The binder covers a surface of a bacterial Nudix hydrolase domain-containing protein where helices, strands and loops meet. Aromatic and methionine side chains form a hydrophobic patch, bordered by charged residues and glycine-containing loops.

The target sequence is: MTDKTSAGVLLFRRTNGETIEVLLGHMGGPFFARKDDGAWSIPKGEYEPELEDARAAASREFHEELGLFVPPGDWIPLGDVRYGSGRGKKTLTVWAVESDLDLTDMVPGTFEMEWPPRSGKQATFPEIDRADWFDLATAQQKLGTGQRPYLERLREHLAQA

The starting design is a 92-residue minibinder: MKHIIINESYKVKPSETRMFYIWMREAKRMLEAQAGIVDAKIEVNKEKETATAILKVDYPDQIVDILLNDVNDFKEFAKGFFPDARIEVEVQ

The two are predicted to dock like this:
Amino acid sequence: MTDKTSAGVLLFRRTNGETIEVLLGHMGGPFFARKDDGAWSIPKGEYEPELEDARAAASREFHEELGLFVPPGDWIPLGDVRYGSGRGKKTLTVWAVESDLDLTDMVPGTFEMEWPPRSGKQATFPEIDRADWFDLATAQQKLGTGQRPYLERLREHLAQA
Amino acid sequence: MKHIIINESYKVKPSETRMFYIWMREAKRMLEAQAGIVDAKIEVNKEKETATAILKVDYPDQIVDILLNDVNDFKEFAKGFFPDARIEVEVQ
Repeated sequence: MTDKTSAGVLLFRRTNGETIEVLLGHMGGPFFARKDDGAWSIPKGEYEPELEDARAAASREFHEELGLFVPPGDWIPLGDVRYGSGRGKKTLTVWAVESDLDLTDMVPGTFEMEWPPRSGKQATFPEIDRADWFDLATAQQKLGTGQRPYLERLREHLAQA
Repeated sequence: MKHIIINESYKVKPSETRMFYIWMREAKRMLEAQAGIVDAKIEVNKEKETATAILKVDYPDQIVDILLNDVNDFKEFAKGFFPDARIEVEVQ
């Protein structure tokens, strides 16, 4: 049994002072190339909690996935989402940061796999092939269901202001 | 919470084991986007040129149709790489 811990950063911004948008990344690779709804994710990744704290991991993974640094700003804790029982538990911890990040210089991390199947050719694919901003209602459709609690938590946090 | 259990068997030559693990990684990425993989047990037998995998995925009830569609797409890609793949899905 191996527990998994991941950390991520949900950037958000305000448009025209009223509409909240969040930054999501589309999963790269040929399996996801024709998928949209449910194929977007908060930038995140696994880390070893005995070696690295969760905020440091969230910053590092954001940079590894997008090639961009998390902008300066207050980190709003959105807490944990936990999955599974029995053999292997998975925990995701997310912070929100308000920012208008410019995506022009995005340079995603990459992986290799044989493609097409049985071709003998190795192809390189981005881990995240594009990023975009979505209002909260649209983000609900784009984001995998397991991460959707973070959208509600962000909405609740901002409503208290 | 309910589970999907995906039982898989493949014919995998020893020279193909790296490709098999990368392929399994992509399957995990897809399933994790929806619900997350709680546990994966992967066994490769180089002498018999076989591999098996058991993937257990927890999900809320309202995403089961989306997840099953993604599993069907996974089956199609798997047979592209490993034509003798046998993949059985159980919903619990």

All structures and binding outcomes here come from computational prediction, not measurement. Each candidate is made from, and compared with, the best design so far, called the reference.

The first candidate, F81E, is predicted to bind far worse than the starting design, which remains the reference. Phe81, in the binder's second helix, rests against target Met113, Glu114, Trp115 and Pro117. The mutant cannot be placed reliably on the target. A likely reason is that glutamate replaces a broad nonpolar ring with a charge that is costly to bury, especially beside Glu114.

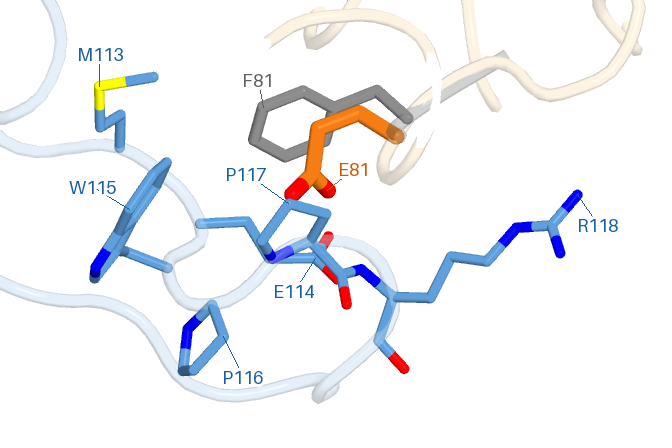
F81E laid onto the earlier pose near target Met113, Glu114, Trp115 and Pro117, with the old side chain gray, the new one orange and target residues blue. Each close-up shows one of several predicted models, with close polar atoms joined by dashes; the discussion ignores those that don't recur across predictions.

Versus the reference, M19N is probably the stronger binder. Met19, in the binder's first helix, lies against target Glu114, whereas asparagine only grazes Glu114 and Gln122. A small amide may suit these polar neighbors, but contacts are also lost elsewhere, including the salt bridge from binder Arg29 to target Glu127, so the gain is not well explained. M19N is carried forward.

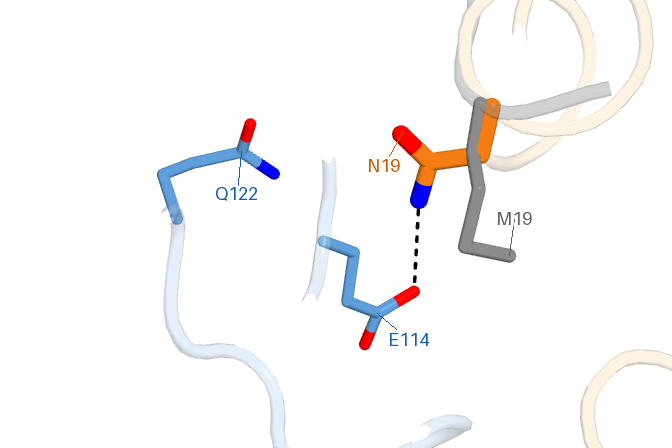
M19N beside target Glu114 and Gln122.

With E26M+F77Y, computed affinity declines. On the first helix, Met26 keeps the glutamate's contacts with target Phe31 and Phe111 and adds Met113. On the second, Tyr77 touches target Phe31 and Trp115 just as phenylalanine does. Burying the tyrosine hydroxyl could be costly, but the contacts show no clear defect and neither mutation is tested alone. Both are dropped.

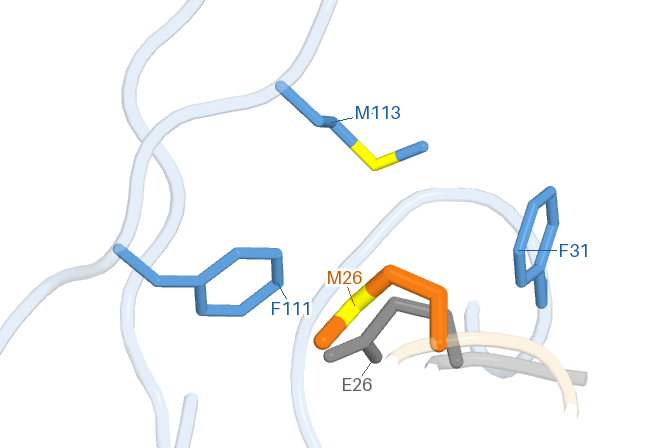
E26M among target Phe31, Phe111 and Met113.

Upon D58V, the complex is expected to form about as readily as before. Asp58, on the binder's third strand, only brushes target Gly84 and Ser85, and valine makes no lasting contact. There seems to be little to lose here, and the reference stands.

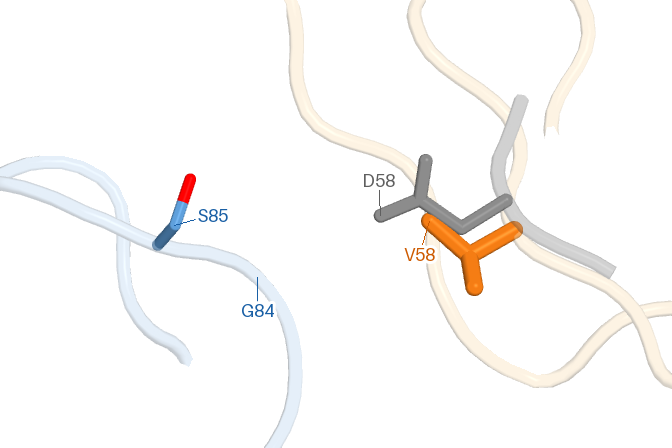
D58V near target Gly84 and Ser85.

At the same position, D58Y leaves predicted binding about the same. The larger ring reaches target Gly84 and settles against it, but a glycine offers little surface to bury, which may explain the lack of benefit. Asp58 stays.

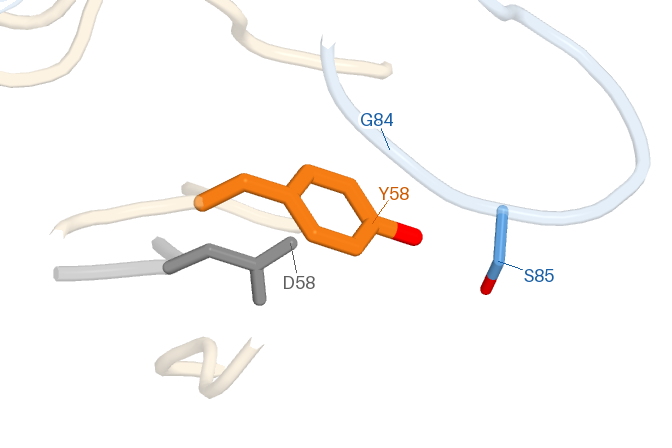
D58Y near target Gly84 and Ser85.

The D73L+P83I candidate is judged far worse in the prediction. In the reference, Asp73 of the second helix forms a salt bridge with target Lys35, and Pro83, in a binder loop, leans on target Arg118. The mutant has no dependable binding geometry. Leucine cannot pair with a charge, and isoleucine lacks the backbone restraint of proline, so either or both could be responsible. Neither is kept.

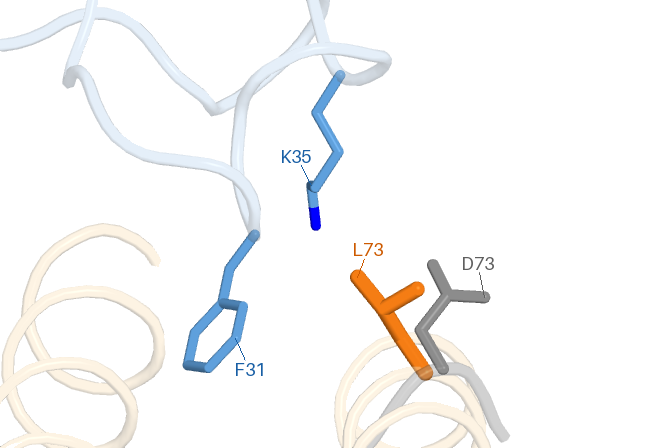
D73L with target Phe31 and Lys35.

D39A is predicted to be about as good a binder as the reference. Asp39, on the binder's second strand, scarcely reaches target Met1, while alanine sits against it. Chain ends are often mobile, so this contact may be worth little. The reference is unchanged.

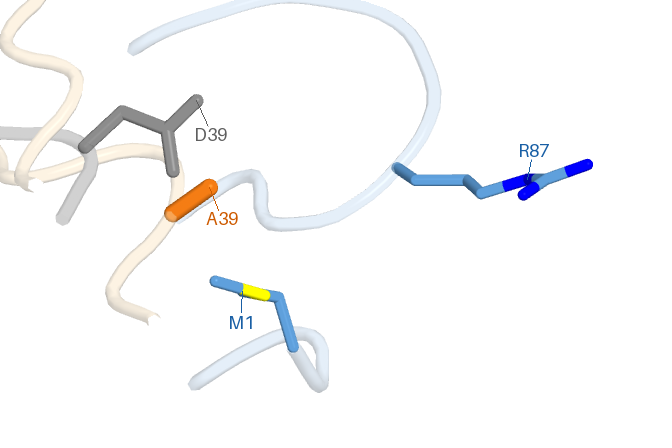
D39A with target Met1 and Arg87.

In silico, I37A improves affinity greatly. This binder loop residue contacts target Tyr83 both before and after the mutation. Elsewhere, binder Arg29 regains its salt bridge with target Glu127, and binder Gln34 hydrogen bonds to the backbone of target Gly38, although binder Lys28 approaches the like charge of target Lys4. The smaller side chain plausibly lets the neighboring helix seat better. This candidate becomes the reference.

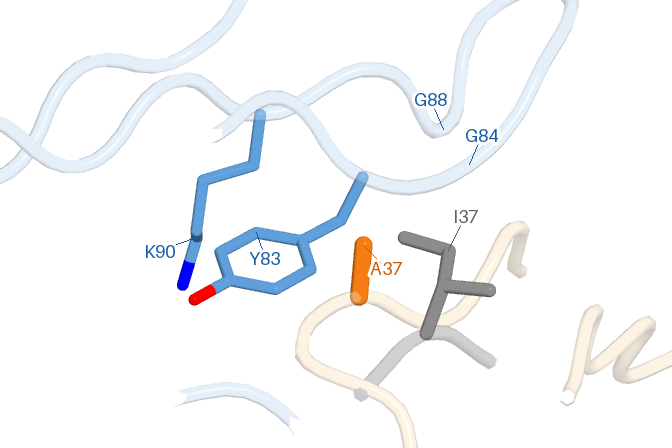
I37A with target Tyr83, Gly84, Gly88 and Lys90.

Upon E32Q+G36Q, the modelled complex forms far less readily. Glu32 of the first helix has a salt bridge with target Lys90, which neutral glutamine hardly touches. In the binder loop, Gln36 skims target Tyr83, much as glycine does. Binder Ala33 gains a backbone hydrogen bond to target Thr145 but leaves Met27, and the two bonds recovered with I37A disappear. Lost charge pairing and lost glycine flexibility are both possible causes. The pair is discarded.

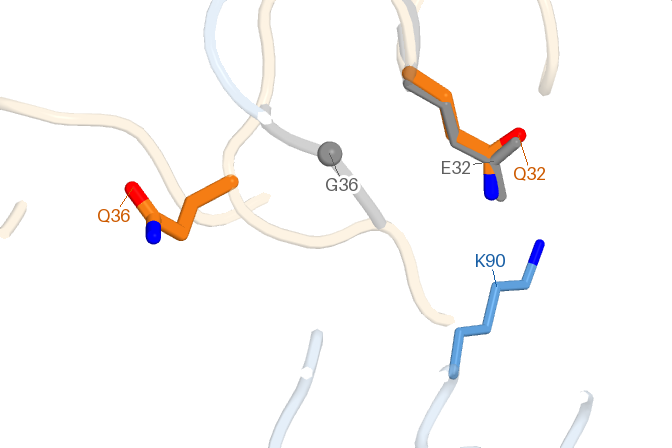
E32Q+G36Q near target Lys90, with the old binder laid onto the new pose.

I63Y makes no appreciable difference to predicted binding. Either side chain at this binder loop position lies against target Thr145. Meanwhile, target Phe31 gains contact with binder Phe74 and loses it with Trp23 and Glu26, an exchange that may roughly balance. Ile63 is retained.

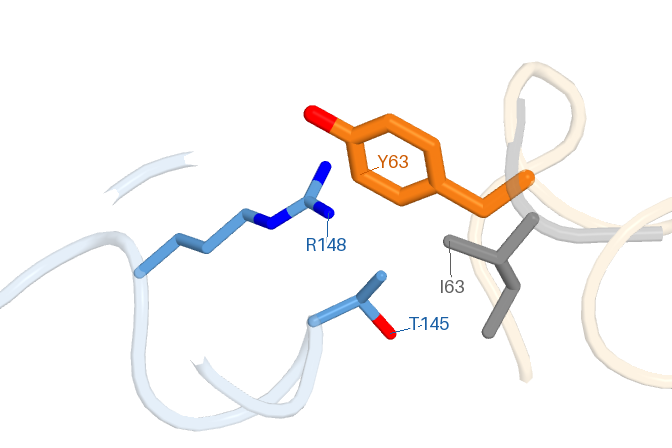
I63Y beside target Thr145 and Arg148.

Against the reference, R29K+A35R is computed to bind worse. Binder Arg29 lies along target Met27 and Phe32, hydrogen bonds to the backbones of Gly28 and Glu127, and pairs with the charge of Glu127. Lysine keeps only the Phe32 contact and the salt bridge. Farther along the first helix, Arg35 trades alanine's marginal contact with target Tyr83 for equally faint ones with Thr145 and Gly146. Losing the several hydrogen bond donors of Arg29 is a plausible cause, though it is not isolated. Neither mutation is adopted.

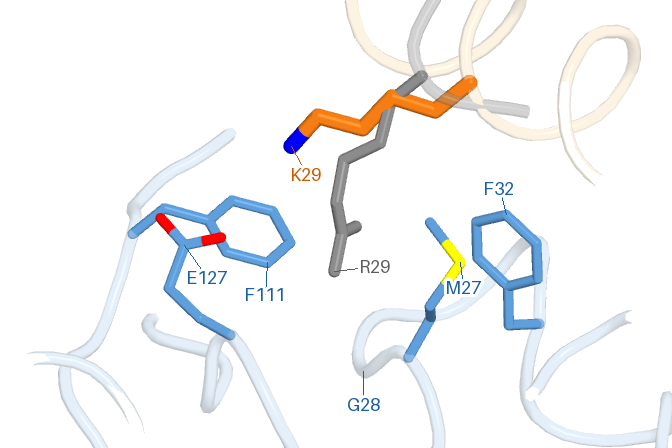
R29K among target Met27, Gly28, Phe32, Phe111 and Glu127.

D58F probably binds about as well as the reference, according to the model. Binder Asp58 by now hydrogen bonds to the backbone and side chain of target Ser85, and phenylalanine exchanges these bonds for contact with Gly84. As with valine and tyrosine, the position appears tolerant. The reference stays as it is.

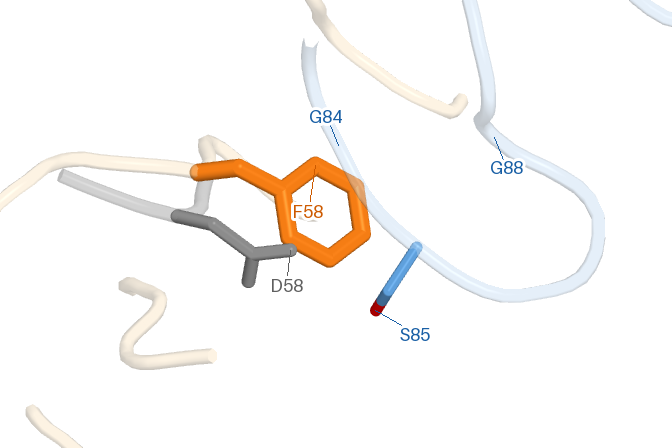
D58F near target Gly84, Ser85 and Gly88.

Predicted affinity falls with Q34L. Near the end of the first helix, the Gln34 side chain hydrogen bonds to the backbones of target Gly38 and Thr145. Leucine retains only a bond from its own backbone to Thr145. The two residues are similar in size, which suggests that this site needs an amide to satisfy exposed backbone groups. Gln34 is kept.

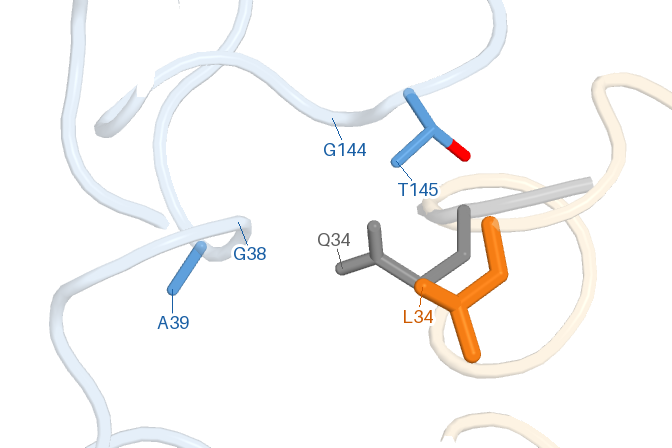
Q34L with target Gly38, Ala39, Gly144 and Thr145.

Upon N19M+I22Q, the complex is predicted to form more readily. In the first helix, Gln22 preserves isoleucine's contact with target Met113 and adds hydrogen bonds to Gln122 and the Glu114 backbone. Binder Met19 gives up asparagine's hydrogen bond to target Glu114 and lies against Glu114 and Pro117, while binder Glu16 gains a salt bridge with target Arg118. Because methionine ranks below asparagine in the earlier comparison, Gln22 may be the contributor, but the two could also act together. Both are carried forward.

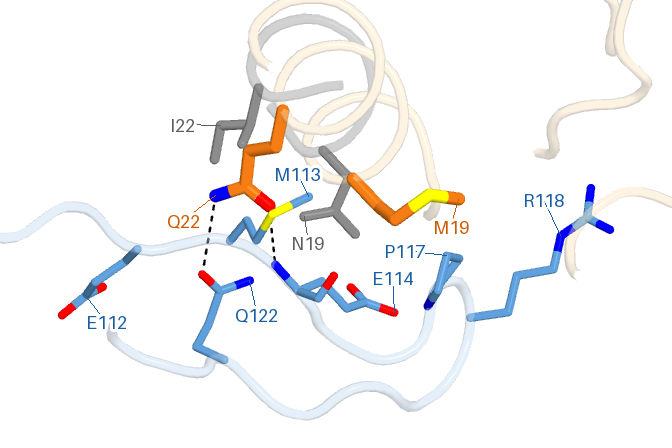
N19M+I22Q with target Met113, Glu114, Pro117, Arg118 and Gln122.

W23L+A33L strengthens the binder's predicted hold on the target. Both positions are in the first helix. Leu23 gives up tryptophan's contacts with target Phe31, Trp115 and Pro117 and only just reaches Met113. Where Ala33 touches target Met27 and Phe32, leucine fits among Phe32, Ala39, Ser41 and Gly144, and its backbone hydrogen bonds to that of Gly146. Binder Arg18 also engages target Glu112 and Gln122. Better filling around position 33 may outweigh the lost ring, but only the pair can be credited. Both mutations are kept.

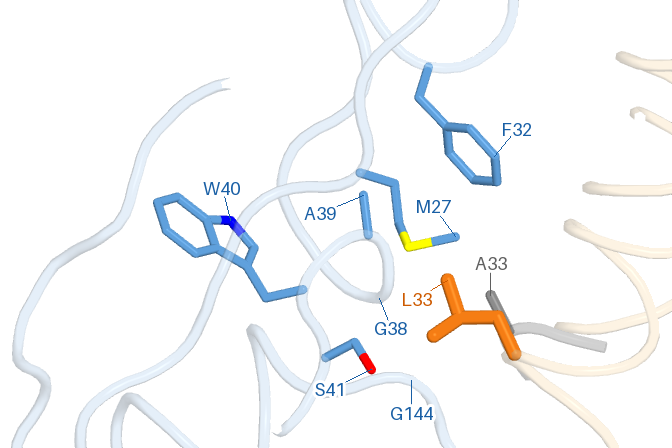
A33L among target Met27, Phe32, Ala39, Ser41 and Gly144.

This candidate is the best overall and is predicted to bind far better than the start, with a confidently modelled interface. Position 19 has returned to methionine, so the net change is I22Q+W23L+A33L+I37A.

Its sequence is: MKHIIINESYKVKPSETRMFYQLMREAKRMLELQAGAVDAKIEVNKEKETATAILKVDYPDQIVDILLNDVNDFKEFAKGFFPDARIEVEVQ

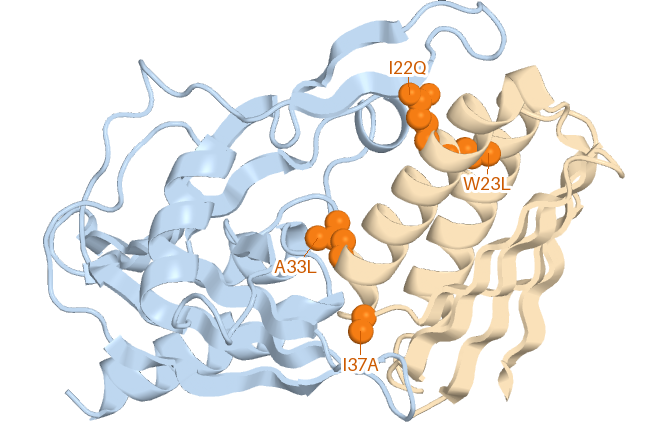
The final complex, with the target pale blue, the binder pale orange and side chains that differ from the start as orange spheres.

The predictions favor a binder that covers this target's hydrophobic patch and satisfies the polar groups around it. From the second helix, Phe77 covers target Phe31 and Trp115, and Phe81 covers Met113, Trp115 and Pro117. From the first, Gln22, Arg29 and Gln34 offer side chains that hydrogen bond to the target backbone. A small residue is favored at binder position 37, and leucine at 33 together with leucine at 23. The best design also pairs binder Glu32 and Asp73 with target Lys90 and Lys35, respectively.

The clearest things to avoid in the binder are a negative charge at 81 and a nonpolar replacement for Gln34. Paired mutations suggest caution at 26 with 77, 73 with 83, 32 with 36, and 29 with 35. Positions 39, 58 and 63 tolerate the substitutions tried, with no predicted gain.